# Editing a minibinder against an HPt domain-containing protein

The target is an HPt domain-containing protein from Allomuricauda.

Target sequence: MATKITIQQFESQLKNAEQPFDIKNLLTECMGQVALLEELIRLFKQNVLEFIGNLKVHLTNEDMKGLAFACHKMKSGIKMMKAHGLLQIVEQIDLESKTGKDLKHLNFLYNHFIDEYSRLEKQIDRECDEMKNQ

Starting binder: MSERFRGMSKEELDAYVIEVVEDLADEFEDVYSSGDTTPKWDFLLRLLELRRELRERGVDEDFIKEVFSKIFKRLR

In silico complex, binder last:
Amino acid sequence: MATKITIQQFESQLKNAEQPFDIKNLLTECMGQVALLEELIRLFKQNVLEFIGNLKVHLTNEDMKGLAFACHKMKSGIKMMKAHGLLQIVEQIDLESKTGKDLKHLNFLYNHFIDEYSRLEKQIDRECDEMKNQ
Amino acid sequence: MSERFRGMSKEELDAYVIEVVEDLADEFEDVYSSGDTTPKWDFLLRLLELRRELRERGVDEDFIKEVFSKIFKRLR
């Protein structure tokens, strides 16, 4: 029961995985308020940096419960930002922390998250600059 | 949270929205006086989640924007 997904759940996962990040969709979620969008982005970046730091501490301490808790907390914000590439990585870290607990794999995923976030951060900055200059 | 709206009339839901946003506006002052990032992030996520749930329930978007504007004036 808990391992089985419905057709609707599967289709939703495919749809989310195919949607690219788009700052205009976030602005619509923010009711057209640029100040709110800028605050959301600012806080997202701060939360991701805090998450990255927290994960490093948990990995160093081999604290699997800490990893899972941090991943759970971060998912809501990643979903709100529609950062699907980051979501996939966080879900893999969460799963590994609860199952195989392979530290080499976890460290690989951690570094992969940092690389993907760096790419996403540049995209966010570029799209925000483009939005403001129009 | 979306289950909380089940069974409400339009008038009950509109009154609920006004009351909740007034409570959120008061909470905004406490959250934004602290300086801590996590409470601000959690607050904004809760706010945007509420907005999405209201839209899914059929609450008028202009009404949502008007009521929520009380909170957003303070971001400037």

All structures and binding changes described here are computed predictions, not experimental observations.

## Trial 1: Tyr32Phe + Glu61Asp + Leu75Gln

Tyr32Phe + Glu61Asp + Leu75Gln is predicted to bind far worse than the starting design, our first baseline. The variant cannot be placed reliably on the target, so only the old contacts offer clues. Phenylalanine lacks the hydroxyl that lets Tyr32, in binder helix 1, hydrogen bond to target Glu39. In helix 3, glutamine replaces a leucine resting against target Leu36. Either loss could matter, whereas binder Glu61 only grazes target Met31.

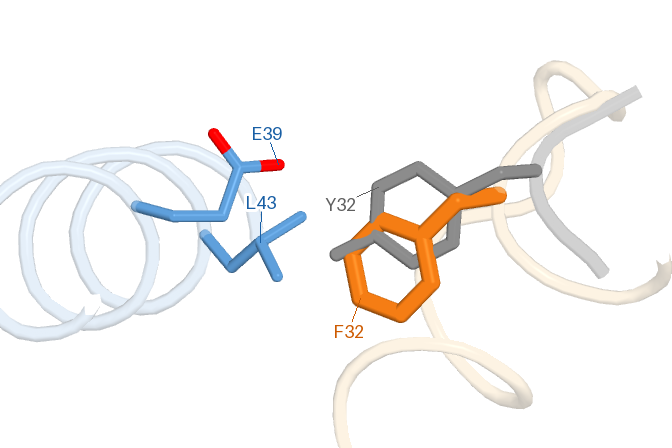
Tyr32Phe, with the old side chain in gray, the new one in orange and target Glu39 and Leu43 in blue. In every panel, a dashed line is a polar contact in that particular model; the text follows the consensus of the predictions, so the two can differ.

## Trial 2: Trp41Phe + Leu47Met

With Trp41Phe + Leu47Met, the design is predicted to bind better and becomes the baseline. Both edits lie in helix 2. The smaller ring keeps tryptophan's contacts with target Leu40, Leu43, Phe44, Asn47 and Gly77, while the flexible methionine reaches target Leu36 from a position that had no steady partner. Binder Thr37 and Leu48 also gain contacts with target Leu43 and Cys30, respectively. The helix may sit more snugly, though neither edit can be credited alone.

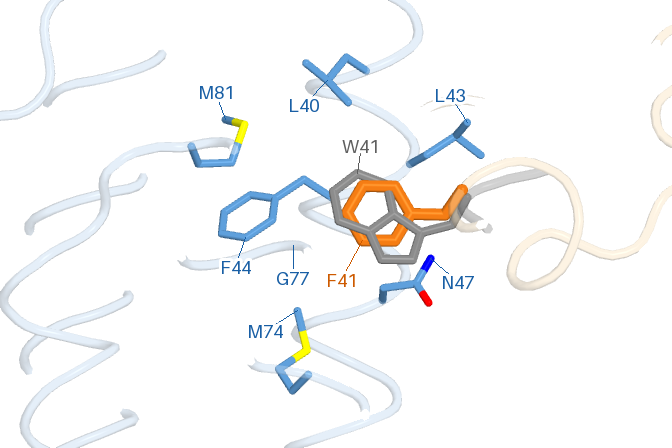
Trp41Phe among target Leu40, Leu43, Phe44, Asn47 and Gly77.

## Trial 3: Tyr32Asn + Phe41Asn + Leu44Trp

Predicted binding is far worse after Tyr32Asn + Phe41Asn + Leu44Trp, and no dependable arrangement of the complex emerges. In the baseline, binder Phe41 and Leu44 together cover target Leu36, Leu40, Leu43 and Phe44. A small polar asparagine probably covers this oily patch poorly, and tryptophan may crowd it. Binder Asn32 may also be too short to reach target Glu39.

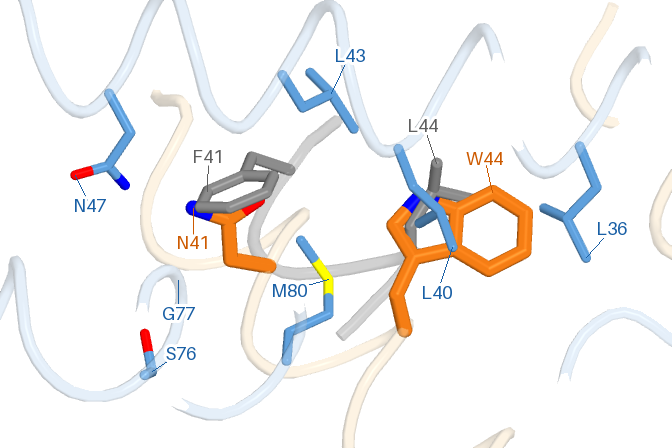
Phe41Asn + Leu44Trp with target Leu36, Leu40, Leu43, Asn47 and Met80.

## Trial 4: Leu44Thr + Arg51Gln + Glu61Val

The combination Leu44Thr + Arg51Gln + Glu61Val is predicted to bind much worse. Binder Leu44 spans target Leu36, Glu39, Leu40 and Leu43, but the shorter threonine reaches only Leu40. Replacing Arg51, further along helix 2, removes a salt bridge to target Glu29 and a hydrogen bond to the backbone of target Thr28. Glutamine's new bond to target Gln33 apparently cannot make up for these losses. Binder position 61 stays peripheral.

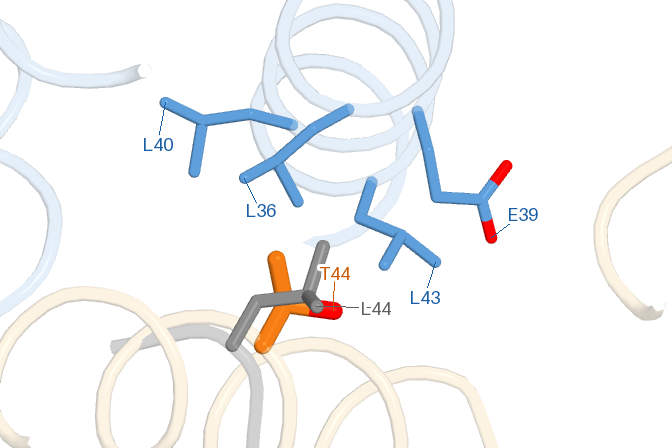
Leu44Thr facing target Leu36, Glu39, Leu40 and Leu43.

## Trial 5: Glu61Ile + Phe68Glu

Glu61Ile + Phe68Glu gives far worse predicted binding. The Phe68 ring in binder helix 3 lies against target Met31, which glutamate hardly reaches, while position 61 only brushes that methionine before and after. Binder Tyr32 and Arg51 also lose packing against target Glu39 and Glu29, respectively. Trading a ring for a charge beside a nonpolar side chain seems the likelier cause.

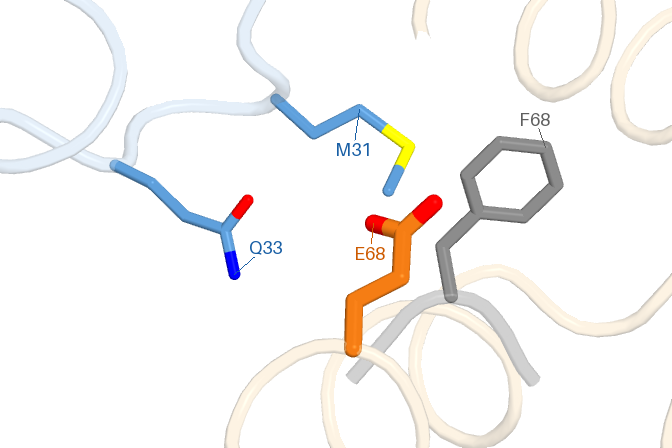
Phe68Glu near target Met31 and Gln33.

## Trial 6: Phe41Thr + Arg52Met

A binder carrying Phe41Thr + Arg52Met is predicted to bind worse. Threonine hydrogen bonds to target Asn47 and touches Ser76 and Met80, but gives up the ring's contacts with Leu40, Leu43 and Phe44. Neutral methionine cannot keep the salt bridge from binder Arg52 to target Glu29. New polar contacts, including one from binder Asp42 to target Ser76, seem a poor exchange for what is lost.

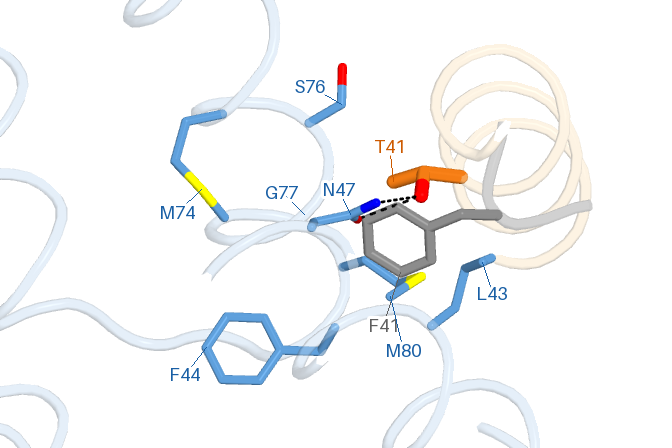
Phe41Thr with target Leu43, Phe44, Asn47, Ser76 and Met80.

## Trial 7: Tyr32Phe + Leu44Glu + Phe72Leu

For Tyr32Phe + Leu44Glu + Phe72Leu, the prediction is far worse binding, with the binder's placement left uncertain. Glutamate would bring a negative charge among the target's leucines and next to its Glu39, which would also lose its hydrogen bond from binder Tyr32. Both are plausible penalties. The effect of shrinking binder Phe72, which contacts target Met31 and Gln33, cannot be separated from them.

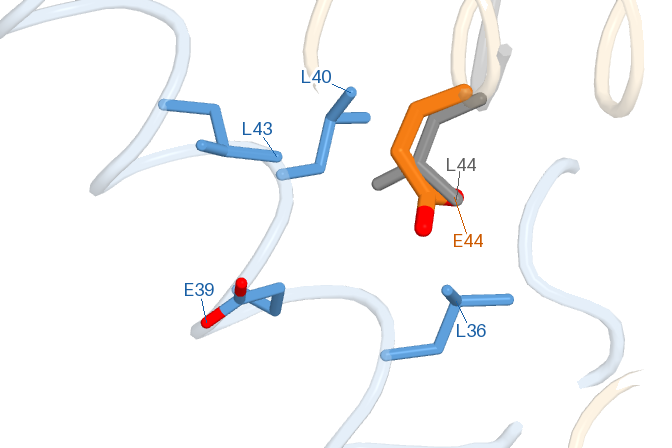
Leu44Glu alongside target Leu36, Glu39, Leu40 and Leu43.

## Trial 8: Arg51Asn + Leu75Pro

Arg51Asn + Leu75Pro is predicted to bind far worse. Asparagine still touches target Met31 and hydrogen bonds to the backbone of Glu29, but has no charge for a salt bridge. Proline loses leucine's contacts with target Leu36 and Glu39 and, lacking a backbone NH, may also unsettle the end of binder helix 3.

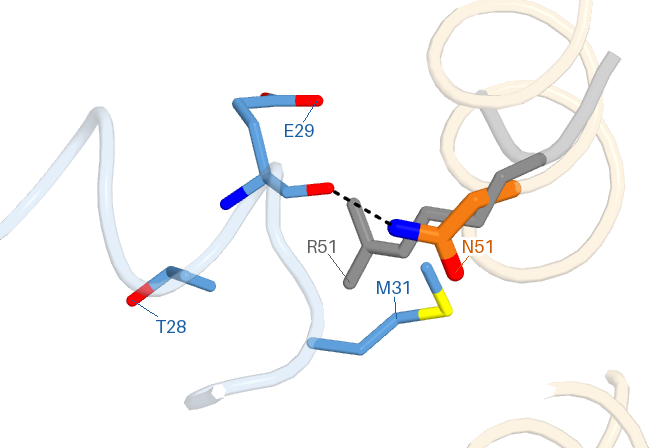
Arg51Asn beside target Thr28, Glu29 and Met31.

## Trial 9: Leu45Glu + Phe68Tyr

The pair Leu45Glu + Phe68Tyr makes predicted binding worse. Leu45, in binder helix 2, lies across target Ser76, Gly77 and Met80, and glutamate keeps only Met80. Tyrosine preserves the contact with target Met31, so suspicion falls mainly on the glutamate. The surface around a glycine and a methionine offers little to compensate a buried charge.

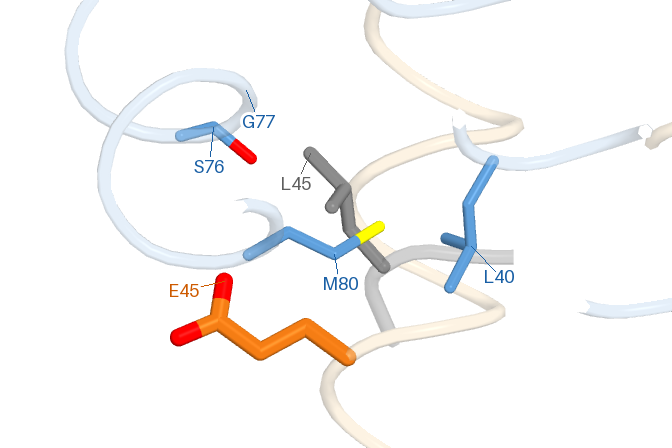
Leu45Glu with target Leu40, Ser76, Gly77 and Met80.

## Trial 10: Phe41Ala + Met47Phe

After Phe41Ala + Met47Phe, the design is predicted to bind far worse, and its position on the target is unresolved. Alanine's methyl group is unlikely to fill the space the ring occupies by target Leu40, Leu43 and Phe44. A rigid ring at binder position 47 may also fit against target Leu36 less easily than methionine does.

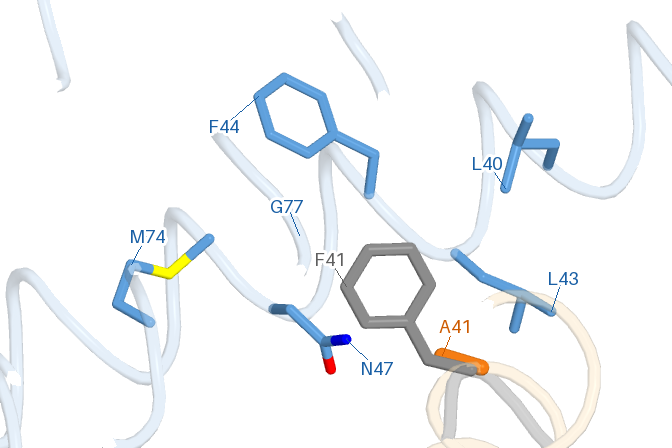
Phe41Ala among target Leu40, Leu43, Phe44, Asn47 and Gly77.

## Trial 11: Val21Ala + Tyr32Trp

Val21Ala + Tyr32Trp is predicted to bind better, and both helix 1 edits join the baseline. Tryptophan, whose ring NH is a hydrogen bond donor, keeps the bond to target Glu39, and its broader ring adds contact with target Leu43. That is an appealing explanation for the gain. Binder position 21 has no steady target contact in either form, though an indirect contribution remains possible.

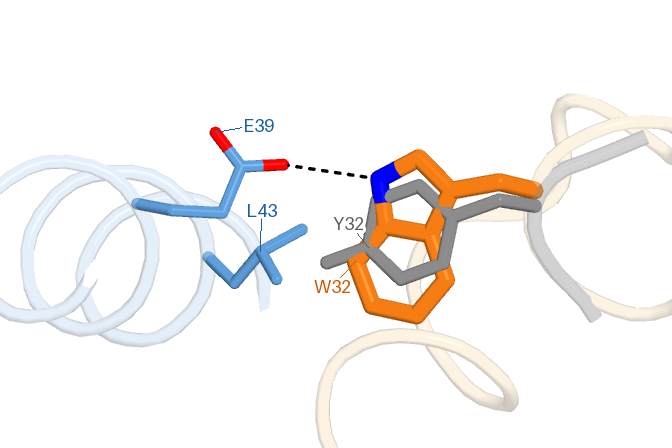
Tyr32Trp next to target Glu39 and Leu43.

## Trial 12: Lys40Arg + Phe41Lys + Met47Trp

With Lys40Arg + Phe41Lys + Met47Trp, predicted binding is far worse and the modelled complex is too uncertain to read. Lysine at binder position 41 would put a charge into the target's hydrophobic patch, probably at a high cost in lost hydration. Arginine retains a positive charge near target Arg42, and tryptophan may be too bulky beside target Leu36.

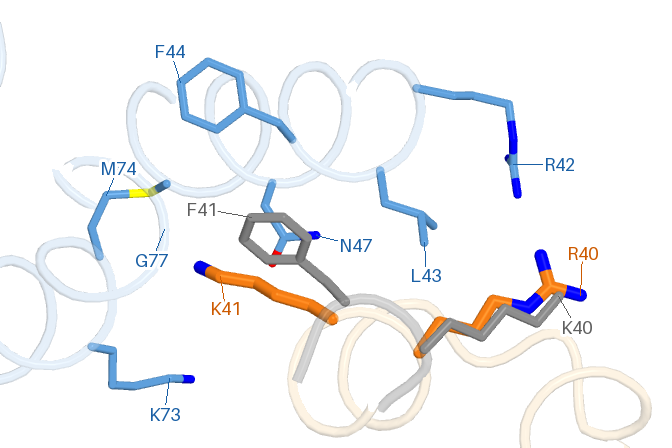
Phe41Lys + Lys40Arg, with the variant overlaid on the earlier design's pose, near target Arg42, Leu43, Phe44 and Asn47.

## Trial 13: Lys40Ile + Phe41Leu

The variant Lys40Ile + Phe41Leu is predicted to bind much worse, with no trustworthy placement on the target. The old contacts do not readily explain this, since isoleucine removes a like charge near target Arg42 and leucine remains hydrophobic. Binder position 41 may need a flat aromatic ring specifically, or the beta-branched isoleucine may sit badly in helix 2.

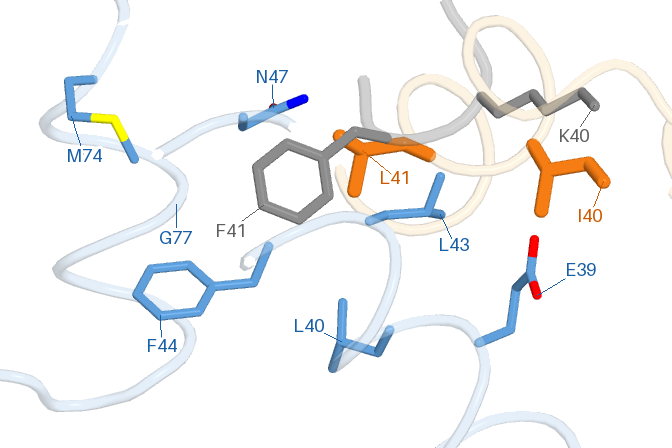
Phe41Leu + Lys40Ile with target Glu39, Leu40, Leu43 and Phe44.

## Trial 14: Leu75Phe + Arg76Gln

Leu75Phe + Arg76Gln, at the binder's C-terminus, is predicted to bind worse. Phenylalanine meets target Leu36 and Glu39 just as leucine does, and the terminal loop residue only skims target Ala35 in either form. The contacts leave this result unexplained.

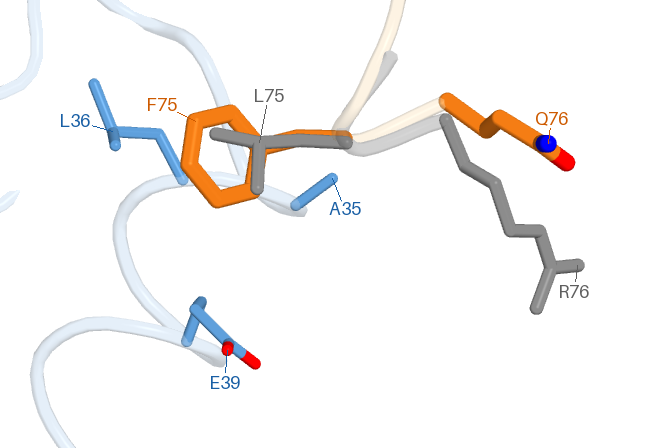
Leu75Phe + Arg76Gln beside target Ala35, Leu36 and Glu39.

## Trial 15: Thr37Asn + Leu45Gln

Binding is predicted to be worse with Thr37Asn + Leu45Gln. Both helix 2 edits add hydrogen bonds, asparagine to target Gln46 and glutamine to target Ser76. However, glutamine gives up leucine's packing against target Ser76 and Gly77, and binder Thr38 loses its bond to target Glu50. Together with trial 9, this suggests that binder position 45 prefers a nonpolar side chain even to an uncharged polar one.

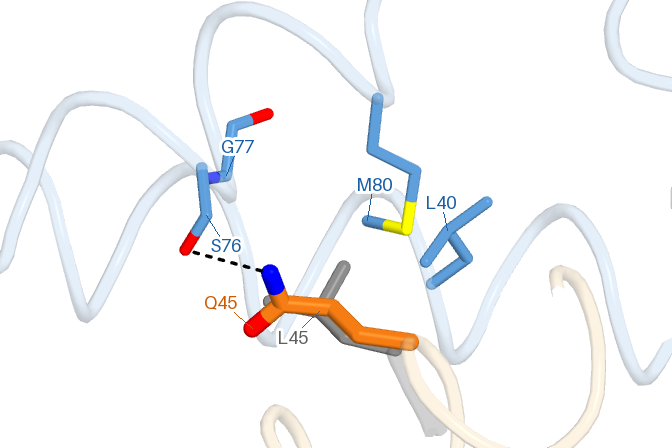
Leu45Gln facing target Leu40, Ser76, Gly77 and Met80.

## Trial 16: Lys40Gln + Lys65Val + Phe72Leu

The combination Lys40Gln + Lys65Val + Phe72Leu is predicted to bind better and becomes the baseline. Glutamine keeps the contact with target Leu43 while removing a positive charge near target Arg42. In helix 3, valine still meets target Met31, and leucine lets go of Met31 but retains Gln33 and Leu36. A backbone hydrogen bond also appears between binder Thr37 and target Asn47. Relief of charge repulsion is a plausible reason, though no edit is tested alone.

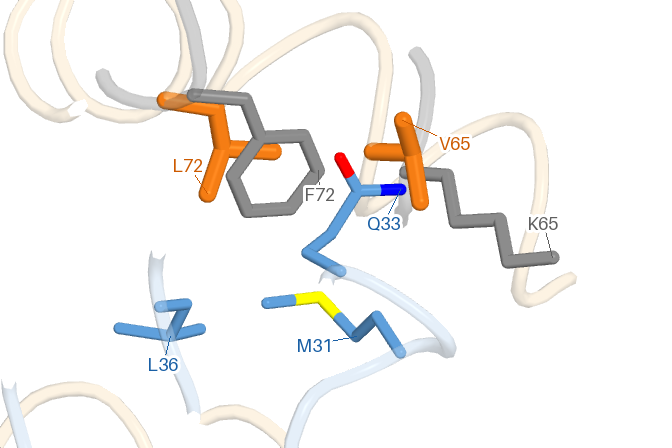
Phe72Leu + Lys65Val with target Met31, Gln33 and Leu36.

## Trial 17: Ile64Leu + Leu75Asp

Ile64Leu + Leu75Asp leads to far worse predicted binding. The short, charged aspartate loses leucine's contacts with target Leu36 and Glu39, and may be repelled by the latter. Binder position 64 gives up only a glancing touch on target Met31. The salt bridge from binder Arg51 to target Glu29 also disappears, suggesting a disturbance beyond the edited sites.

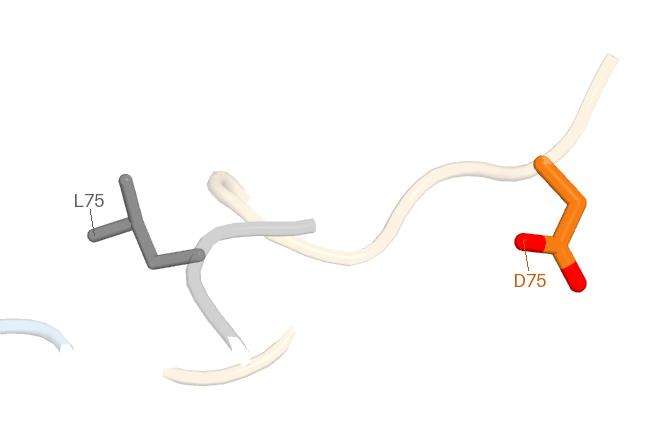
Leu75Asp, with the old binder overlaid on the new pose and no target residue near enough to draw.

## Trial 18: Val65Ile + Phe68Leu

With Val65Ile + Phe68Leu, the design is predicted to bind far worse. Both new side chains still touch target Met31, and the losses appear elsewhere: binder Trp32, Leu72 and Leu75 lose packing against target Leu43, Gln33 and Leu36, respectively. The Phe68 ring may help hold the binder's helices in position, although the larger isoleucine could also shift them.

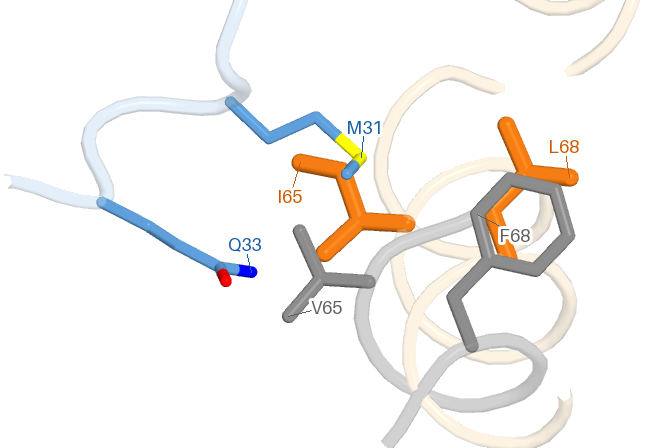
Val65Ile + Phe68Leu near target Met31 and Gln33.

## The resulting design

The best design comes from trial 16 and is predicted to bind far better than the start. It carries Val21Ala + Tyr32Trp + Lys40Gln + Trp41Phe + Leu47Met + Lys65Val + Phe72Leu.

Final binder: MSERFRGMSKEELDAYVIEVAEDLADEFEDVWSSGDTTPQFDFLLRMLELRRELRERGVDEDFIVEVFSKILKRLR

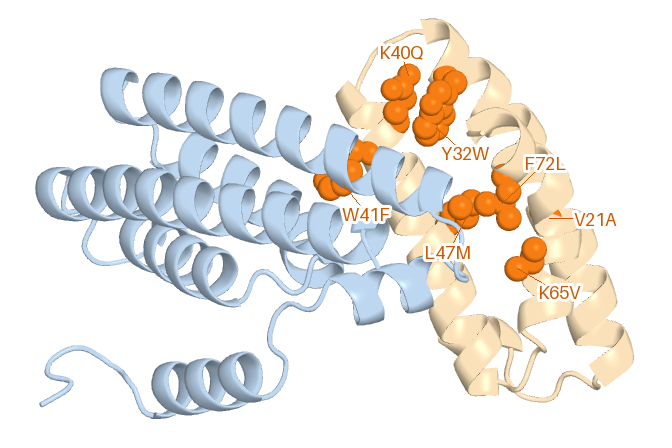
The whole final complex, with the target in pale blue, the binder in pale orange and side chains that differ from the start as orange spheres.

## What this target wants from a binder

Because the edits come in groups, preferences at single positions are inferences. Above all, the predictions favor a hydrophobic face on binder helix 2. Position 41 takes an aromatic ring against target Leu40, Leu43 and Phe44. Binder leucines 44, 45 and 48, with Met47, extend that cover from target Leu36 to Gly77 and Met80.

Around this core, the favored side chains complement the target's charges. Binder Arg51 and Arg52 pair with target Glu29, binder Trp32 offers a hydrogen bond to target Glu39 while touching Leu43, and a neutral glutamine at position 40 avoids repelling target Arg42. On helix 3, the predictions favor Phe68 against target Met31 and Leu75 against target Leu36, with room for smaller nonpolar residues at 65 and 72.

The changes to avoid are small, polar or charged replacements on the hydrophobic face, loss of the arginine salt bridges, and polar residues or proline at binder position 75. Even leucine is a doubtful substitute for the rings at 41 and 68, and variants that gain a hydrogen bond while giving up core packing are predicted to bind worse.